Engineer: What is the target?

Analyst: An HNH endonuclease, or possibly one domain of it, from an unclassified Ackermannviridae phage.

Engineer: The target sequence is: MDECFICRANGYRDKLDRHEIFYGPYRDKSKRLGLWVSLCHHAHHIDGISAVHNNATADHALKWFAQQCAMEQYGWSEDDFRSVFGKSYRED

The starting antibody Fv is: VH: EVQLVESGGGLVQPGGSLRLSCAASGFTLDDYLIHWVRQAPGKGLEWVAYIFALVSRTSYADSVKGRFTISADTSKNTAYLQMNSLRAEDTAVYYCARRPQFVIGEISYYFAYWGQGTLVTVSS VL: DIQMTQSPSSLSASVGDRVTITCRASQSNSYRFAWYQQKPGKAPKLLIYSATTLQSGVPSRFSGSRSGTDFTLTISSLQPEDFATYYCQQAYSARSWTFGQGTKVEIK

Where does it sit?

Analyst: On a largely helical surface, with a hydrophobic patch around L35, F65 and C69, a stretch from E72 to W76, and charges at R32 and D80. Numbering is sequential along each chain; antibody residues carry HC (heavy) or LC (light), and the rest are the target's. All structures and binding effects here are computed, not measured.

Engineer: What do HC D31M and HC Y109F do?

Analyst: The design scores about level with the start, which remains the baseline. In CDR-H1, HC M31 trades a salt bridge to R32 for packing against R32 and L33. In CDR-H3, HC F109 loses the tyrosine's hydrogen bonds to E72. A new salt bridge from HC D30 to R32 may compensate.

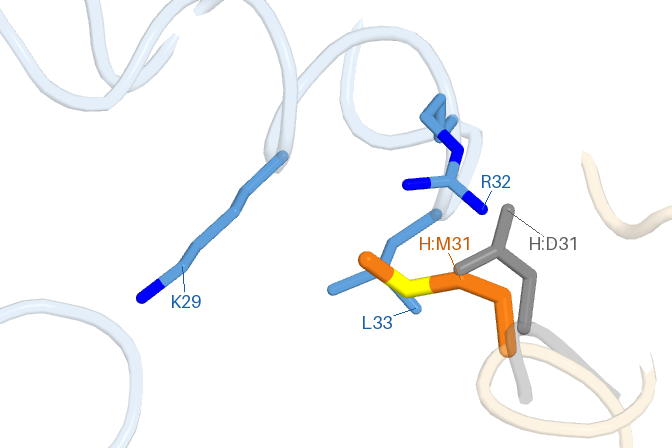
HC D31M near K29, R32 and L33, with the old side chain gray, the new one orange and the target blue. Each close-up shows one of several predicted models, with close polar atoms joined by dashes; the text follows the consensus of the predictions, so the two can differ.

Engineer: And HC L29I, HC V55R and HC F102V?

Analyst: This design outperforms the start in silico and becomes the baseline. In CDR-H2, HC R55 leaves the valine's contact with W76 to reach D79, D80 and S83, forming a salt bridge with D80. In CDR-H3, HC V102 keeps the phenylalanine's contacts and adds a backbone hydrogen bond to Y74. Position HC 29 makes no steady contact either way. Charge pairing and a closer backbone fit plausibly help, but neither is isolated.

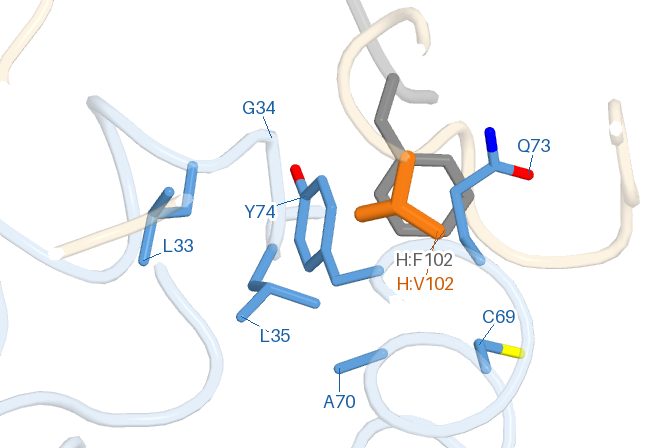
HC F102V beside L35, C69, Q73 and Y74.

Engineer: What about HC D31S, HC F52E and HC P100F?

Analyst: It scores far below the baseline, with no reliable placement on the target. The mutations remove the HC D31 salt bridge to R32, put an acid where HC F52 in CDR-H2 lies against W76 and D80, and replace the CDR-H3 proline whose backbone bonds to Q73. Repulsion from D80 is one possible cause.

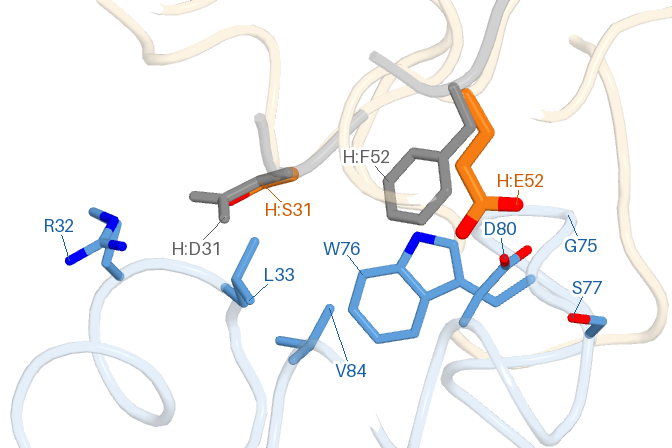
HC D31S and HC F52E laid onto the earlier pose, near R32, W76 and D80.

Engineer: HC R99S alone?

Analyst: The predicted effect is strongly negative, and the docking becomes uncertain. HC R99 only grazes Q73, so contacts explain little. Serine may be too small to support the base of CDR-H3.

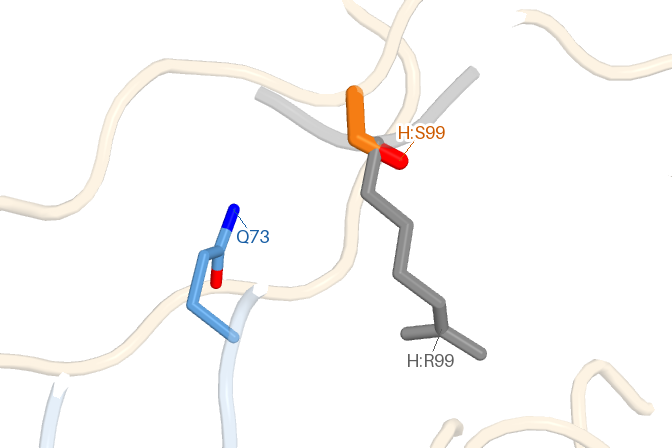
HC R99S near Q73.

Engineer: How about HC Y32V, HC R55G and HC I104P?

Analyst: It is far inferior by the score, with no dependable pose. In the baseline, HC Y32 in CDR-H1 rests on L33 and Y74, HC R55 pairs with D80, and HC I104 in CDR-H3 fills the hydrophobic patch. Any of those losses could matter, and proline may also distort the loop.

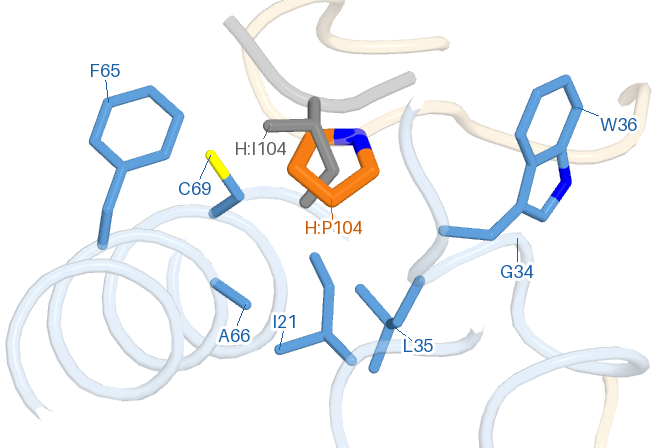
HC I104P among I21, L35, F65, A66 and C69.

Engineer: HC R55V with HC Y109F?

Analyst: The modelled interaction gets much weaker. HC V55 touches W76 and V84 but cannot pair with D80, and HC F109 loses the hydrogen bond to E72. Since HC Y109F is tolerated alongside HC D31M, the arginine is the likelier loss.

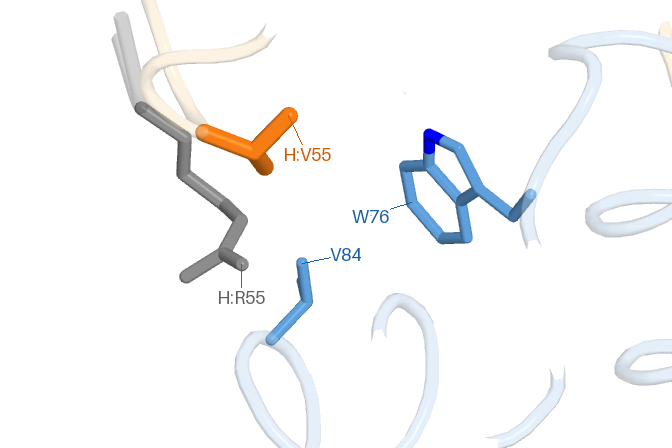
HC R55V near W76 and V84, with the old binder laid onto the new pose.

Engineer: What does HC R99L do?

Analyst: It scores above the baseline and is carried forward. Leucine settles against Q73, which arginine only brushes. A branched, nonpolar side chain seems to fit here while keeping bulk that serine lacks.

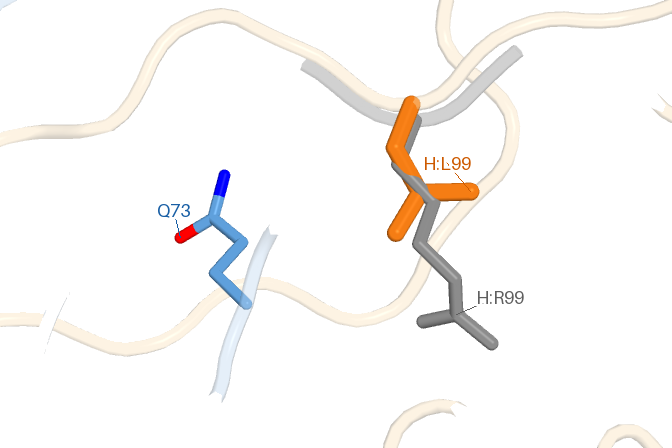
HC R99L beside Q73.

Engineer: And HC L33Y?

Analyst: It underperforms in silico by a wide margin. This CDR-H1 residue goes from skimming Y74, G75 and W76 to pressing on Y74 and hydrogen bonding to the G75 backbone. Meanwhile HC R57 loses its own bond to G75 and its packing against D80, so the ring may crowd out a useful neighbor.

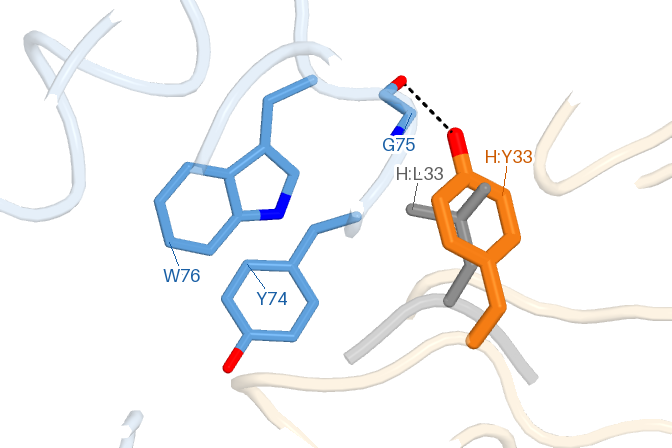
HC L33Y beside Y74, G75 and W76.

Engineer: HC L33W, HC R57W and HC L99N?

Analyst: The predicted effect is sharply negative, and the complex cannot be placed with confidence. A bulky ring goes in near Y74, CDR-H2 loses the HC R57 salt bridge to D80, and a polar residue replaces the leucine against Q73. Their shares cannot be separated.

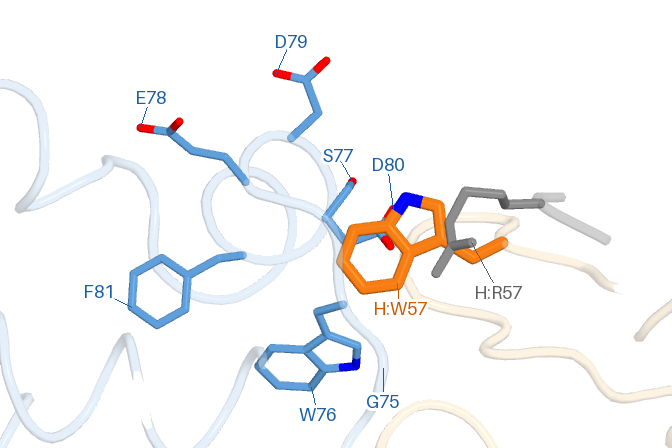
HC R57W laid onto the earlier pose, near G75, W76 and D80.

Engineer: What about HC L54D and HC I107R?

Analyst: The design scores well below the baseline. In CDR-H3, HC R107 swaps packing against E72 for a salt bridge, but in CDR-H2, HC D54 largely loses the leucine's hold on S83 and V84. An acid probably suits that spot poorly, though either mutation could be responsible.

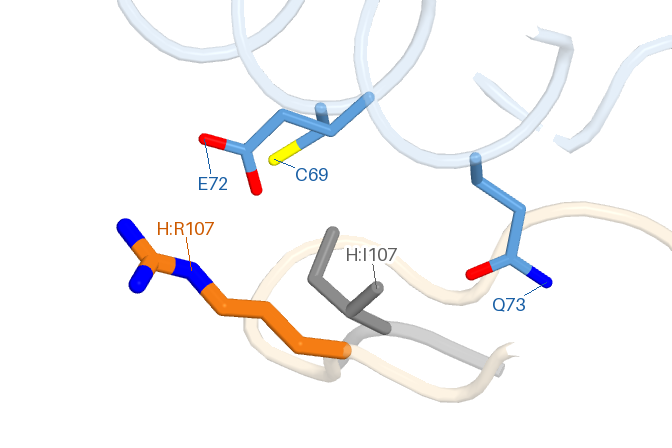
HC I107R near C69, E72 and Q73.

Engineer: LC W97T?

Analyst: The score is essentially unchanged, so the baseline stays. Neither residue at this CDR-L3 position makes steady contact with the target, which may explain the tolerance.

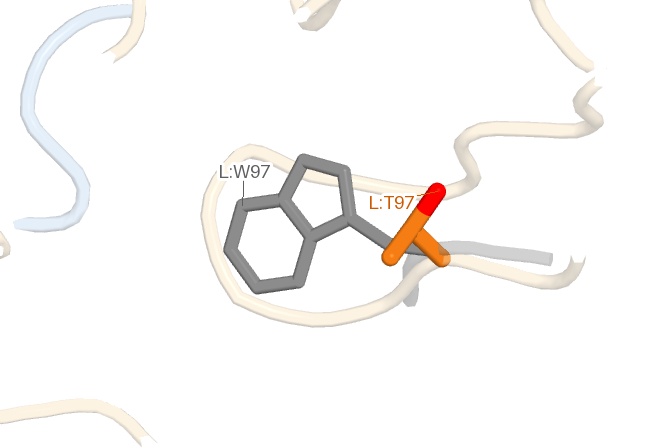
LC W97T, with no target residue close enough to draw.

Engineer: And HC L99M?

Analyst: It is inferior by the score. Methionine makes only glancing contact with Q73, and hydrogen bonds from HC R57 to G75 and HC Y109 to E72 disappear. Shape apparently matters here as well as hydrophobicity.

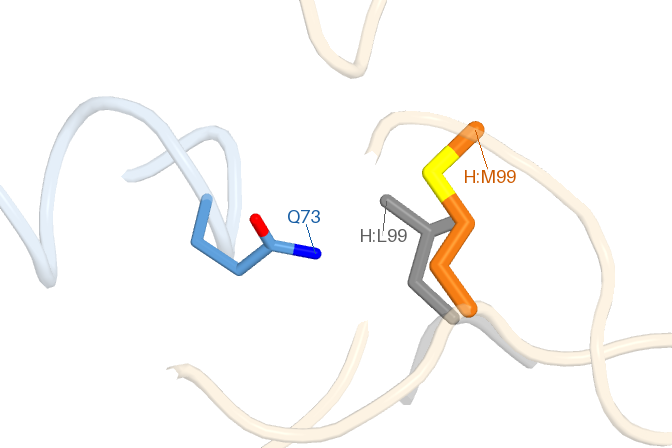
HC L99M beside Q73.

Engineer: HC R55V with HC V102F?

Analyst: The modelled interaction weakens greatly. Restoring these starting residues removes the HC R55 salt bridge to D80 and the HC V102 backbone bond to Y74, although the ring reaches C69. This suggests that at least one of the two matters to the earlier gain.

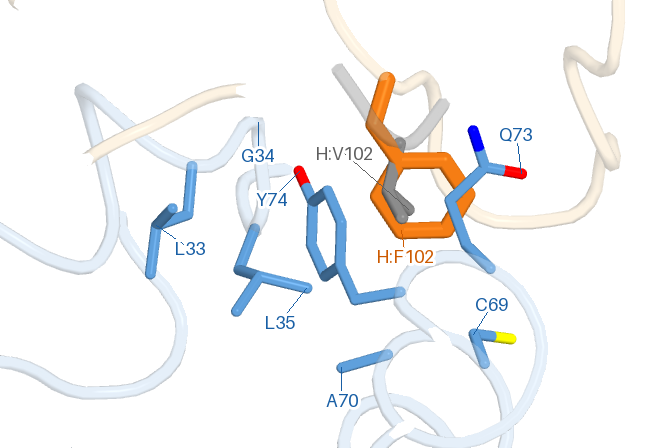
HC V102F beside L35, C69, Q73 and Y74.

Engineer: How about HC Y32I, HC L54P and HC P100M?

Analyst: It underperforms heavily in silico. HC I32 still meets L33 and Y74, but HC P54 lets go of S83 and V84, and HC M100 lacks the backbone bond to Q73. Moving prolines into and out of loops may also reshape them.

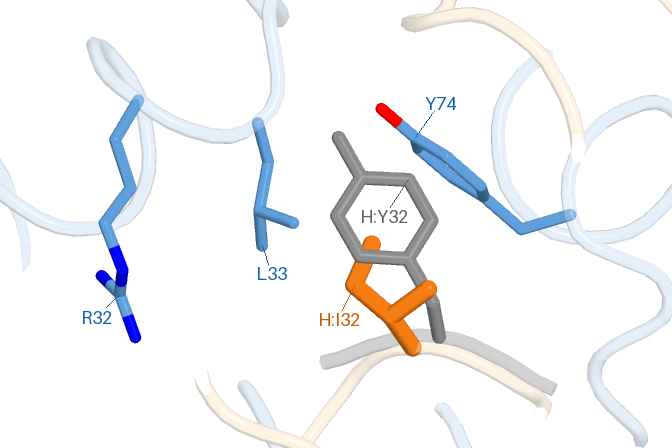
HC Y32I near R32, L33 and Y74.

Engineer: HC R57L and HC G105K?

Analyst: It scores far below the baseline. HC L57 lies against W76 and D80 but forfeits the salt bridge and the bond to G75. In CDR-H3, the glycine sits just off F65 and C69, whereas lysine only brushes D2. Lost polar bonds or a strained turn could be the cause.

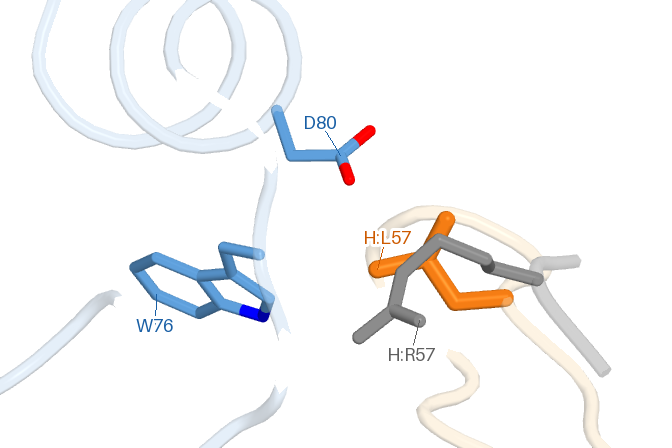
HC R57L near W76 and D80, with the old binder laid onto the new pose.

Engineer: What about HC T28E and HC P100S?

Analyst: The predicted effect is markedly negative. In CDR-H1, HC E28 loses the threonine's faint contact with R32 and forms no salt bridge. HC S100 drops the backbone bond to Q73, as methionine does. Proline may hold CDR-H3 in shape, though it is never changed alone.

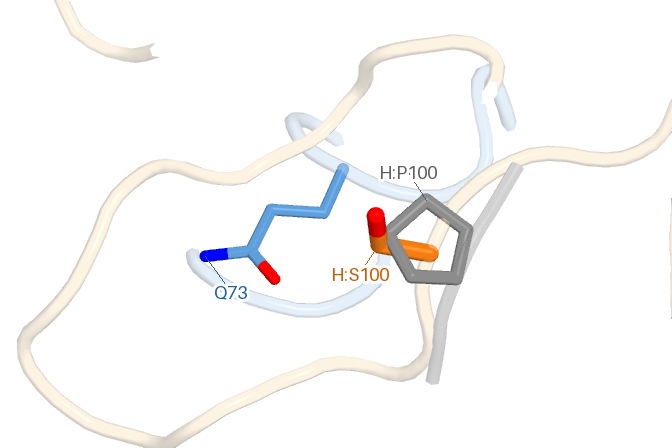
HC P100S near Q73.

Engineer: And HC L33P with LC A94Y?

Analyst: This design is superior by the score and becomes the baseline. HC P33 nestles against Y74, and LC Y94 in CDR-L3 covers G75, both replacing marginal contacts. HC Y50 gains hydrogen bonds to the Y74 and G75 backbone. The compact proline may make room, but the credit belongs to the pair.

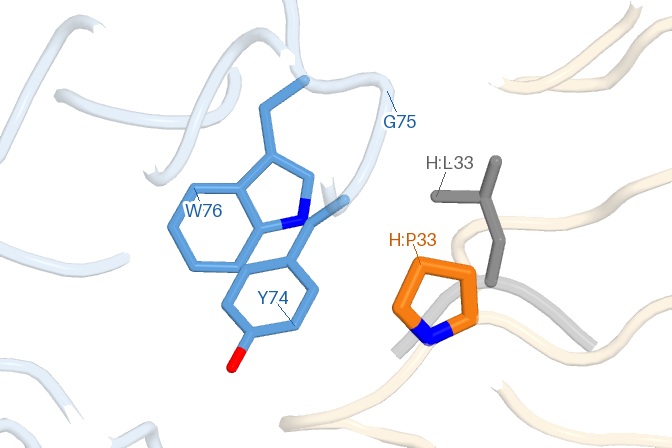
HC L33P beside Y74, G75 and W76.

Engineer: Which design is best overall?

Analyst: That one, which scores far above the start and has a confidently predicted interface. It carries HC L29I, HC L33P, HC V55R, HC R99L, HC F102V and LC A94Y.

Its sequence is: VH: EVQLVESGGGLVQPGGSLRLSCAASGFTIDDYPIHWVRQAPGKGLEWVAYIFALRSRTSYADSVKGRFTISADTSKNTAYLQMNSLRAEDTAVYYCARLPQVVIGEISYYFAYWGQGTLVTVSS VL: DIQMTQSPSSLSASVGDRVTITCRASQSNSYRFAWYQQKPGKAPKLLIYSATTLQSGVPSRFSGSRSGTDFTLTISSLQPEDFATYYCQQAYSYRSWTFGQGTKVEIK

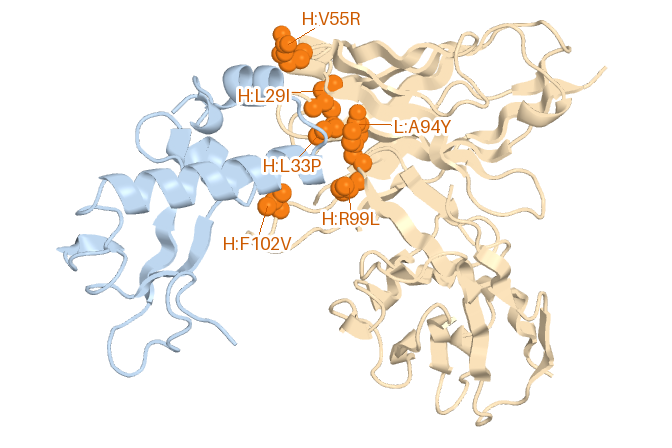
The final complex, with the target pale blue, the binder pale orange and side chains that differ from the start as orange spheres.

Engineer: So what does this target want from a binder?

Analyst: The predictions favor nonpolar side chains at HC I104 in the hydrophobic patch, HC V102 beside it, HC F52 on W76 and HC L54 on V84. They favor arginines at HC 55 and HC 57 facing the acidic surface around D80, with HC D31 pairing with R32 and LC R32 with E72.

Along E72 to G75, they favor leucine at HC 99, prolines at HC 33 and HC 100, and tyrosines at HC 32, HC 50, HC 109 and LC 94. Many of these preferences rest on combined mutations or on contacts alone.

The clearest things to avoid are tyrosine at HC 33 and serine or methionine at HC 99. Designs that put acids at HC 52 or HC 54, remove either CDR-H2 arginine or replace HC P100 also score far lower, always with other mutations present.